An antibody Fv against a bacterial reactive intermediate/imine deaminase

The starting design is an antibody Fv that sits across a patch of helices and loops on a bacterial reactive intermediate/imine deaminase. All structures and binding effects described here are computed, not measured.

Target: MSFKKNIISTDKAPSAVGTYSQGVEFNGVFYFSGQIGIDPADGILKEGFVPQLDQIMKNIDGLLESQDLTRENIIKTTIFVTDLANFGEVNAAYEKYFTAPYPARSCVQAAALPKDAVVEIEVIAAKN

Starting design: VH: QVQLVESGAEVKKPGSSVKVSCKASGGILSEYQFSWVRQAPGQGPEWMGGIIPIVNAAKYAPKFQGRVTITADDFAGTVYMELSSLRSEDTAMYYCAKSGLGSYAYALAVWGKGTTVTVSS VL: QSVLTQPPSVSAAPGQKVTISCSGSSSNIDYSPVSWYQQLPGTAPKLLIYDDEPADSGIPDRFSGSKSGTSATLGITGLQTGDEADYYCGTYDYTLNTWLVFGGGTKLTVL

The two are predicted to dock like this:
Amino acid sequence: MSFKKNIISTDKAPSAVGTYSQGVEFNGVFYFSGQIGIDPADGILKEGFVPQLDQIMKNIDGLLESQDLTRENIIKTTIFVTDLANFGEVNAAYEKYFTAPYPARSCVQAAALPKDAVVEIEVIAAKN
Amino acid sequence: QVQLVESGAEVKKPGSSVKVSCKASGGILSEYQFSWVRQAPGQGPEWMGGIIPIVNAAKYAPKFQGRVTITADDFAGTVYMELSSLRSEDTAMYYCAKSGLGSYAYALAVWGKGTTVTVSS
Amino acid sequence: QSVLTQPPSVSAAPGQKVTISCSGSSSNIDYSPVSWYQQLPGTAPKLLIYDDEPADSGIPDRFSGSKSGTSATLGITGLQTGDEADYYCGTYDYTLNTWLVFGGGTKLTVL
């Protein structure tokens, strides 16, 4: 039997452009592609750190909804920023978005992100 | 609670630089965020910049970008602010202040007493 | 000059109540918690109110904060002569490259 993975595709988040999927599900674990602050409706990157971060949270919700998941199903996030001086804004956004118990988290500074984004968030979710 | 003490008053000539230190006692630098705020005579406070020591990241207000450098020395328990290319308009009281690490609550909970920098020829 | 606008002065008699307003926008007061600072003559500013709550247990109950939309208010009841000071609002504005912006200040006189 060949290896099987379920491909996630939805119009509730920015389309995949290139050699990747919006997400992949395997054995009840959902691996979603990193999200930048692009509005799926017009394909335009939001201007500024906070507007990009807010759009990322909407895109993550879109990915979750497409799979009948909620924020409570998120088990790990990884945050890429181009400037760690925005660490406080990341924490504030997480306080609005999550309730305890919180997912596992990494936050790192990257030299650059796609399309000159200033923040990107990658999410792993699970369901029983 | 953390106490903050700035270095002593300074008199400087136009075009020179000043480096002010802020000794933090009663706490660990990496648990906090630190800001430098100045207040010219008869004016309100003005945020100059700040630092998050645990991630070694600083932010500077656009007005001071290129002239101000903020650093932290965790071992010495000290935050520094260096302002270059001094002008008479830089004559002010300079404060260090701290806020909590975590959410973006940038409220300045603890202030130093401040130190005067006077720029005159 | 500040994106946060405060009246330059307010006054009231001892024992009375006064309010100090701070007007901003959707990118600051409406978005972020508001802080209030008291500056007594010759001293550093002191945080009184953060996110509409007293900054610590040493702050008298007669100091209070509230906000609605793009406006914030500091309330002081039972005015004392020791309350004569400059009062500043402060908040984060996500359109500025800063962590904190201050209002221009309000001088409180207790008659």

Numbering is sequential along each chain. Binder residues are marked VH or VL, and unmarked residues belong to the target.

In CDR-H2, VH Ile52, VH Val55 and VH Ala57 cover the target loop at Leu84 and Ala85, while VH Lys59 hydrogen-bonds to Asn86 and forms a salt bridge with Glu89. That helical glutamate also accepts hydrogen bonds from VH Tyr106 and VL Tyr92. VH Tyr104 rests on Ala92, and VL Tyr31, VL Tyr92 and VL Tyr94 gather around Val50. This design is the first baseline, the running best on which each trial is built and against which it is judged.

Trial 1, VH Val55Leu with VL Tyr92Trp/Tyr94Val, is predicted to destabilize the complex greatly. It removes the hydroxyl bonded to Glu89 and the ring lying on Val50 and Pro51. Either loss could matter, but the variant cannot be placed reliably.

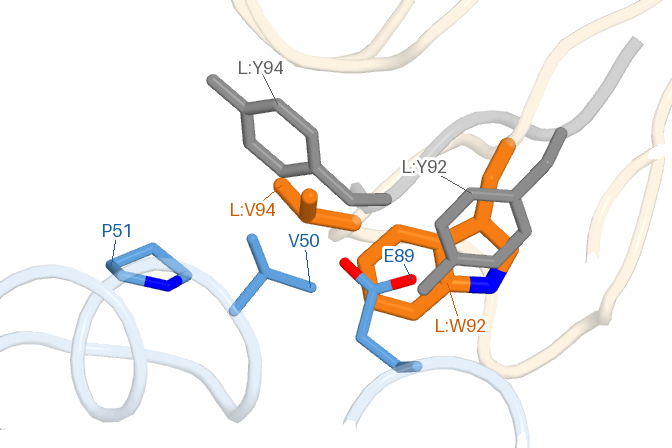
VL Tyr92Trp/Tyr94Val near Val50, Pro51 and Glu89, with old side chains gray, new ones orange and target residues blue. Here and below, any dashes link polar atoms that lie close in one sampled model; the discussion ignores those that don't recur across predictions.

Trial 2 combines VH Tyr104Leu with VL Tyr92Arg/Tyr94Pro and is far inferior by the score. Aromatic packing on Ala92, Val50 and Pro51 is given up, and proline may also constrain CDR-L3. The new contacts are uncertain.

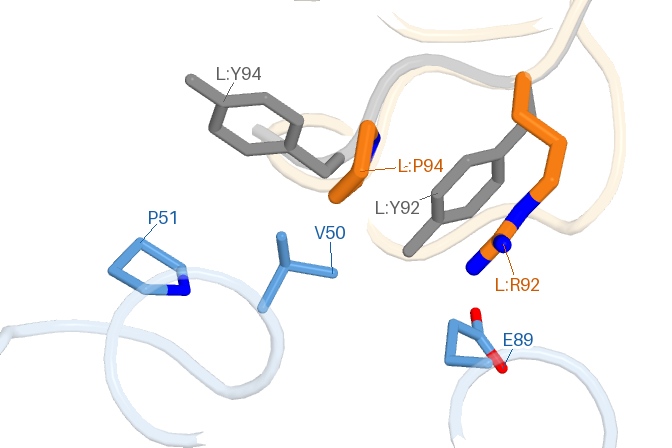
VL Tyr92Arg/Tyr94Pro, laid onto the baseline pose, near Val50, Pro51 and Glu89.

In trial 3, VH Tyr106Arg with VL Tyr92Thr/Thr98Ser, the predicted effect is negative. Both tyrosines that hydrogen-bond to Glu89 disappear. Arginine could in principle pair with the carboxylate, but no dependable model shows it doing so.

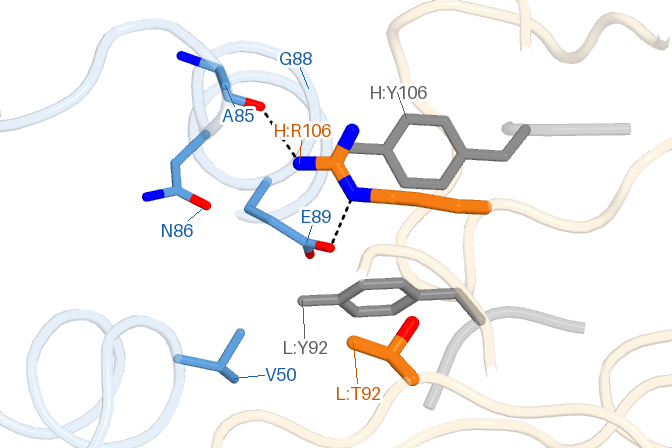
VH Tyr106Arg and VL Tyr92Thr near Val50, Asn86 and Glu89.

Trial 4, VH Val55Trp/Ser103Arg/Tyr104Phe, underperforms in silico. Bulky residues replace a valine on Leu84 and a serine that skims the helix from Gly88 to Glu95. Crowding is plausible, although the resulting arrangement is unresolved.

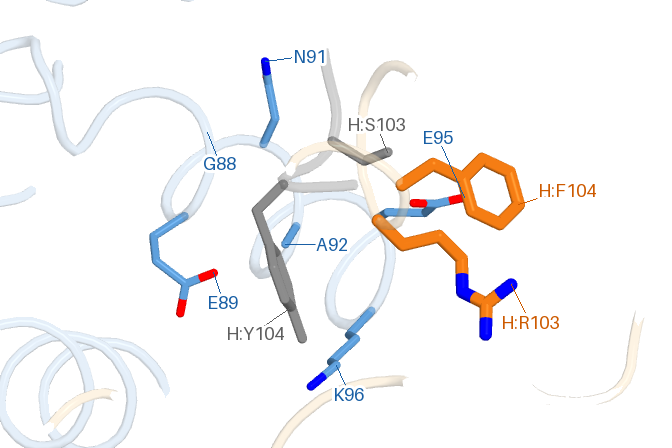
VH Ser103Arg/Tyr104Phe beside Glu89, Asn91, Ala92 and Glu95.

Trial 5 pairs VH Ile52Trp with VL Tyr31Met/Tyr92Phe and is expected to reduce affinity sharply. Tryptophan may be too large for the isoleucine's place on Ala85, and phenylalanine cannot hydrogen-bond to Glu89. Without a trustworthy pose, the cause stays open.

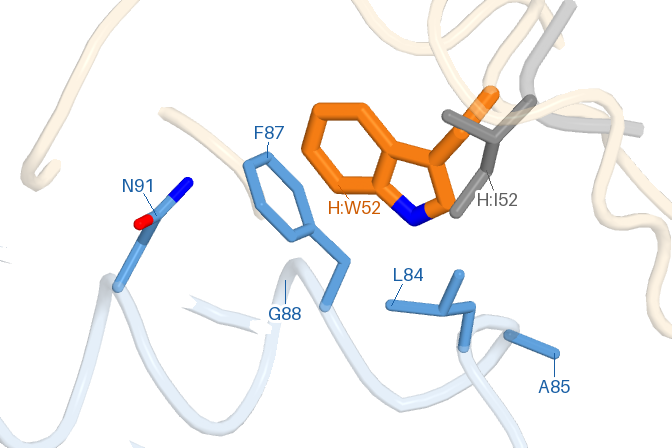
VH Ile52Trp near Leu84, Ala85 and Phe87.

Trial 6, VH Ile54Phe/Gly102Asn/Ala105Glu, is predicted to stabilize the complex. VH Phe54 reaches Phe87, an aromatic partner that the isoleucine does not engage. Where glycine only grazes the helix, VH Asn102 lies against Ala92 and donates a hydrogen bond to Glu95. Next door, VH Ser103 gains a backbone-to-backbone hydrogen bond with Gly88 and packing against Glu89, while VH Glu105 has no steady partner. The added contacts probably explain the gain, though no substitution is isolated. All three enter the baseline.

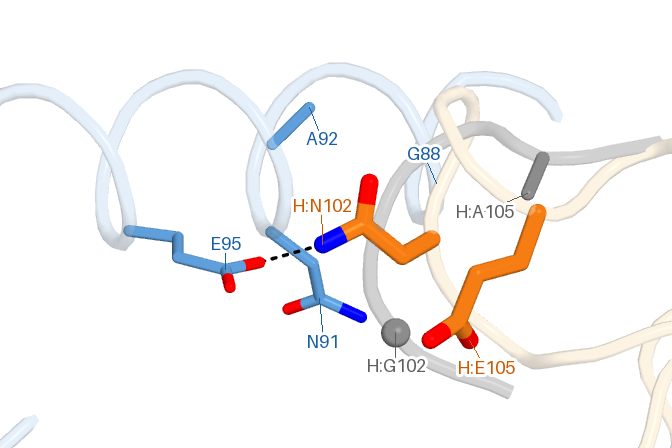
VH Gly102Asn/Ala105Glu near Asn91, Ala92 and Glu95, with the old binder laid onto the new pose.

For trial 7, VH Val55Ile/Lys59Gln/Ser103Gly, the predicted effect is strongly negative. The replaced residues touch Leu84 and Phe87, bond to Asn86 and pair with the Gly88 backbone, respectively. Glycine can still make a backbone bond but may loosen the loop; the model is too uncertain to tell.

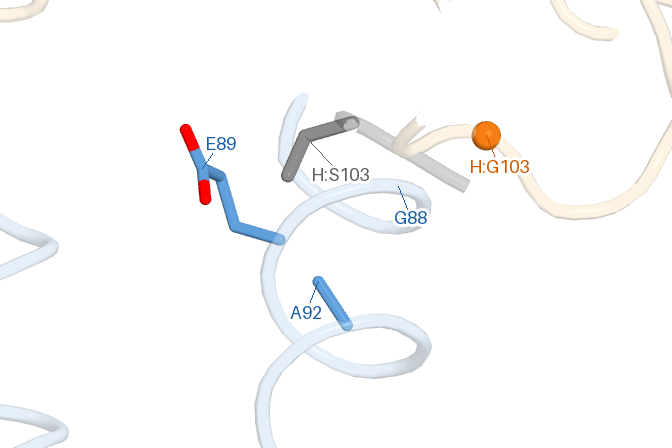
VH Ser103Gly, laid onto the baseline pose, near Gly88, Glu89 and Ala92.

Trial 8 joins VH Lys59Ser/Asn102Lys to VL Tyr94Asn and underperforms badly in silico. Serine is probably too short to reach Asn86, and asparagine offers Val50 and Pro51 less nonpolar surface than tyrosine. Whether VH Lys102 takes over the bond to Glu95 is unknown, since no clear binding mode emerges.

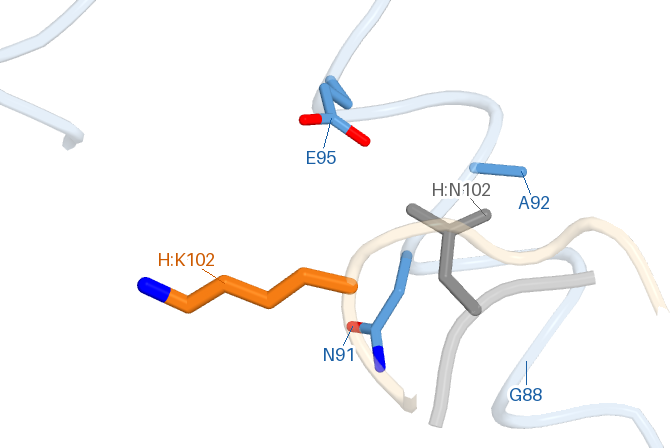
VH Asn102Lys near Asn91, Ala92 and Glu95.

Trial 9, VH Phe54Tyr/Ala58Ile/Tyr106Lys, is expected to reduce affinity greatly. It adds a hydroxyl to the ring on Phe87, bulk near Ala85 and charge near Glu89. The variant's placement is doubtful, so contacts cannot apportion the loss.

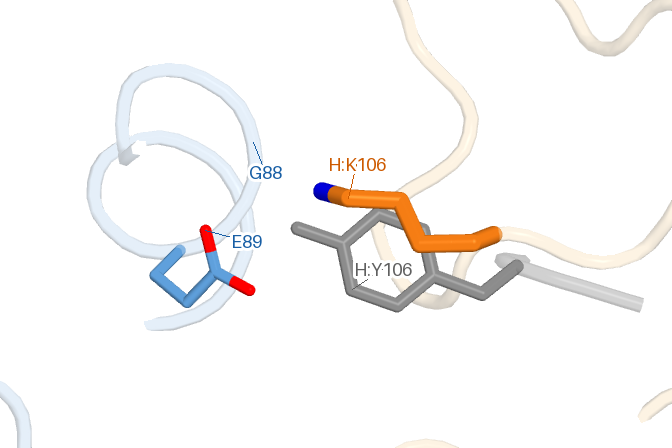
VH Tyr106Lys near Gly88 and Glu89.

With VH Gln33Asn/Tyr104Phe/Tyr106Asp, trial 10 is far inferior by the score. The old side chains only brush the target and the new ones cannot be located with confidence, so contacts explain little. Repulsion between the aspartate and Glu89 is one possibility.

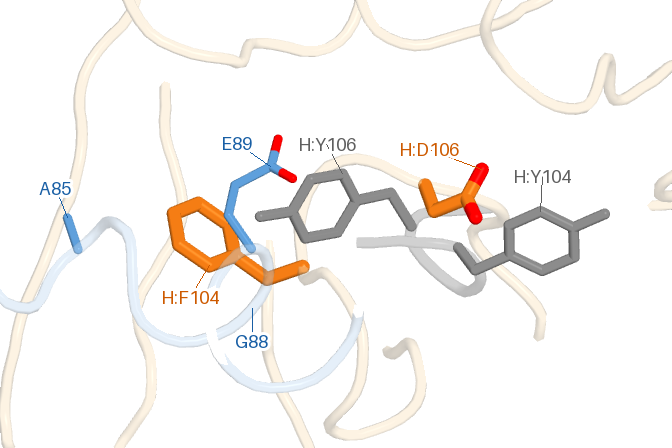
VH Tyr104Phe/Tyr106Asp, laid onto the baseline pose, near Ala85, Gly88 and Glu89.

Trial 11, VH Asn102Pro/Ser103Thr with VL Tyr92Trp, is predicted to destabilize the complex. Proline gives up the bond to Glu95, threonine leans on Glu95 instead of pairing with Gly88, and tryptophan meets Val50 and Glu89 without a hydrogen bond. VH Leu101 also loses its backbone bond to Asn91, and VH Ile52 leaves Ala85. These losses apparently outweigh a restored salt bridge from VH Lys59 to Glu89 and a new bond from VL Tyr31 to Asp54.

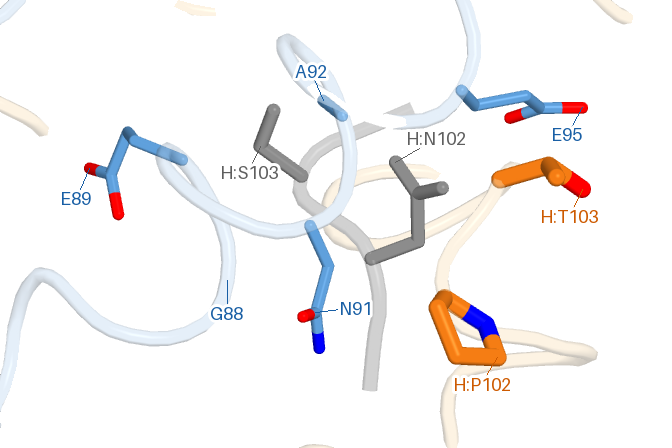
VH Asn102Pro/Ser103Thr near Gly88, Asn91 and Glu95.

Trial 12 combines VH Ile28Ser/Ala107Gly with VL Ser32Phe and outperforms the baseline in silico. VL Phe32 lays a nonpolar ring on Val50, where serine makes no lasting contact. Neither VH site touches the target steadily, though both could influence loop shape. VH Lys59 regains its bridge to Glu89 and VH Glu105 meets Glu95, while the hydrogen bonds from VH Asn102 to Glu95 and VL Tyr92 to Glu89 lapse. Better cover of Val50 plausibly contributes, and all three substitutions are kept.

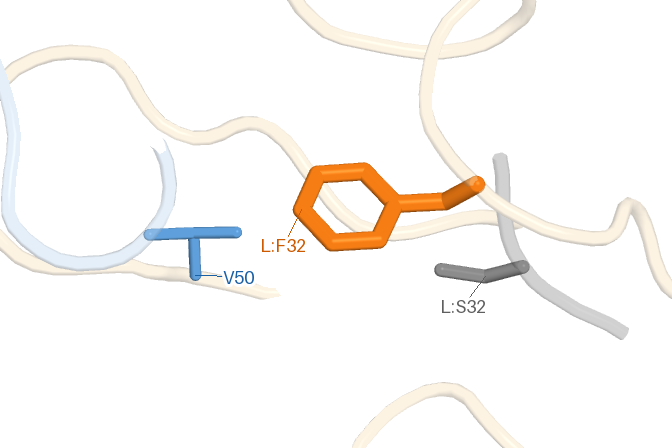
VL Ser32Phe beside Val50.

Trial 13, VH Gly100Asp/Ser103Asn/Tyr106Lys, is expected to enhance affinity. The effect seems indirect: neither new charge has a steady target contact, and VH Asn103 forfeits the serine's bonds to Gly88 and Glu89. Instead, VH Glu105 forms a salt bridge with Lys96, VH Asn102 replaces VH Leu101 in bonding to Asn91, and VL Tyr31 settles on Pro51. The set joins the baseline. Since VH Tyr106Lys also appears in trial 9, a losing combination evidently need not rule out each of its members.

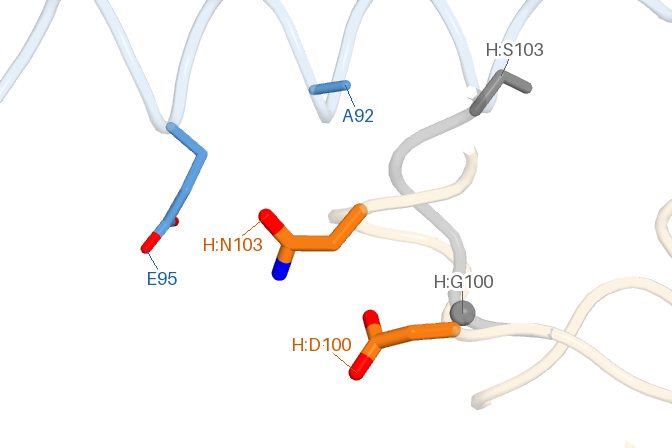
VH Gly100Asp/Ser103Asn with Ala92 and Glu95, the old binder laid onto the new pose.

In trial 14, VH Leu101Arg/Tyr104Arg with VL Thr95Val, the predicted effect is strongly negative. VH Arg101 gains contact with Phe87, and VH Arg104 keeps the tyrosine's packing on Glu89 and Ala92 but brings positive charge close to Lys96. The salt bridges of VH Lys59 and VH Glu105 both break, and a new one from VH Lys106 to Glu89 apparently fails to compensate.

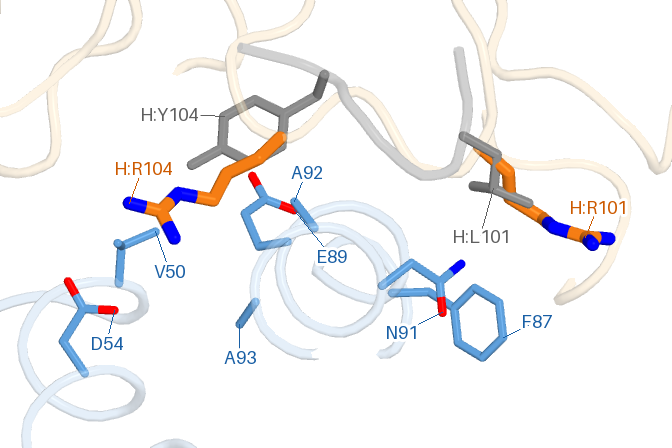
VH Leu101Arg/Tyr104Arg near Phe87, Glu89 and Ala92.

Trial 15, VH Asn103Ser/Tyr104Arg/Lys106Arg, is predicted to destabilize the complex greatly. VH Ser103 stays marginal, VH Arg104 shifts to Glu95 and Lys96, and VH Arg106 pairs with Glu89. The same two baseline salt bridges vanish again, suggesting that arginine in this stretch upsets the charge pairing.

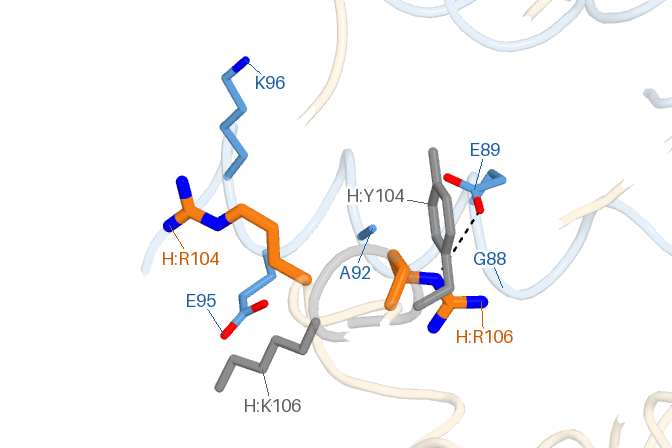
VH Tyr104Arg/Lys106Arg near Glu89, Glu95 and Lys96, with the old binder laid onto the new pose.

The best design comes from trial 13 and carries the substitutions of trials 6, 12 and 13. It is far superior to the start by the score, and its interface is predicted with moderate confidence.

Final design: VH: QVQLVESGAEVKKPGSSVKVSCKASGGSLSEYQFSWVRQAPGQGPEWMGGIIPFVNAAKYAPKFQGRVTITADDFAGTVYMELSSLRSEDTAMYYCAKSDLNNYEKGLAVWGKGTTVTVSS VL: QSVLTQPPSVSAAPGQKVTISCSGSSSNIDYFPVSWYQQLPGTAPKLLIYDDEPADSGIPDRFSGSKSGTSATLGITGLQTGDEADYYCGTYDYTLNTWLVFGGGTKLTVL

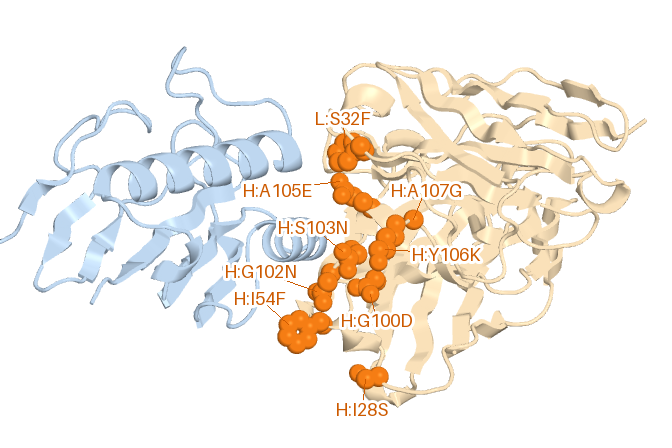
The final complex, with the target pale blue, the binder pale orange and side chains that differ from the start as orange spheres.

The predictions favor nonpolar cover on two patches. Leu84, Ala85 and Phe87 take compact aliphatic side chains at VH 52, 55 and 57 and a phenyl ring at VH 54, while Val50 and Pro51 take aromatics at VL 31, 32 and 94. Around these, the models favor matched polar partners: VH Lys59 for Asn86 and Glu89, VH Glu105 for Lys96, VH Asn102 for Asn91, VL Tyr31 for Asp54, and VL Asn97 for Asp83 and Asn86. VH Tyr104 supplies an uncharged ring over Glu89 and Ala92.

Predicted gains come mostly from sets that alter positions with little previous contact. The predictions disfavor sets that replace VH Val55, VH Lys59, VH Tyr104, VL Tyr92 or VL Tyr94, including those that put arginine near Lys96 at the cost of the salt bridges. Because every trial changes several residues, these preferences remain inferences for any single position.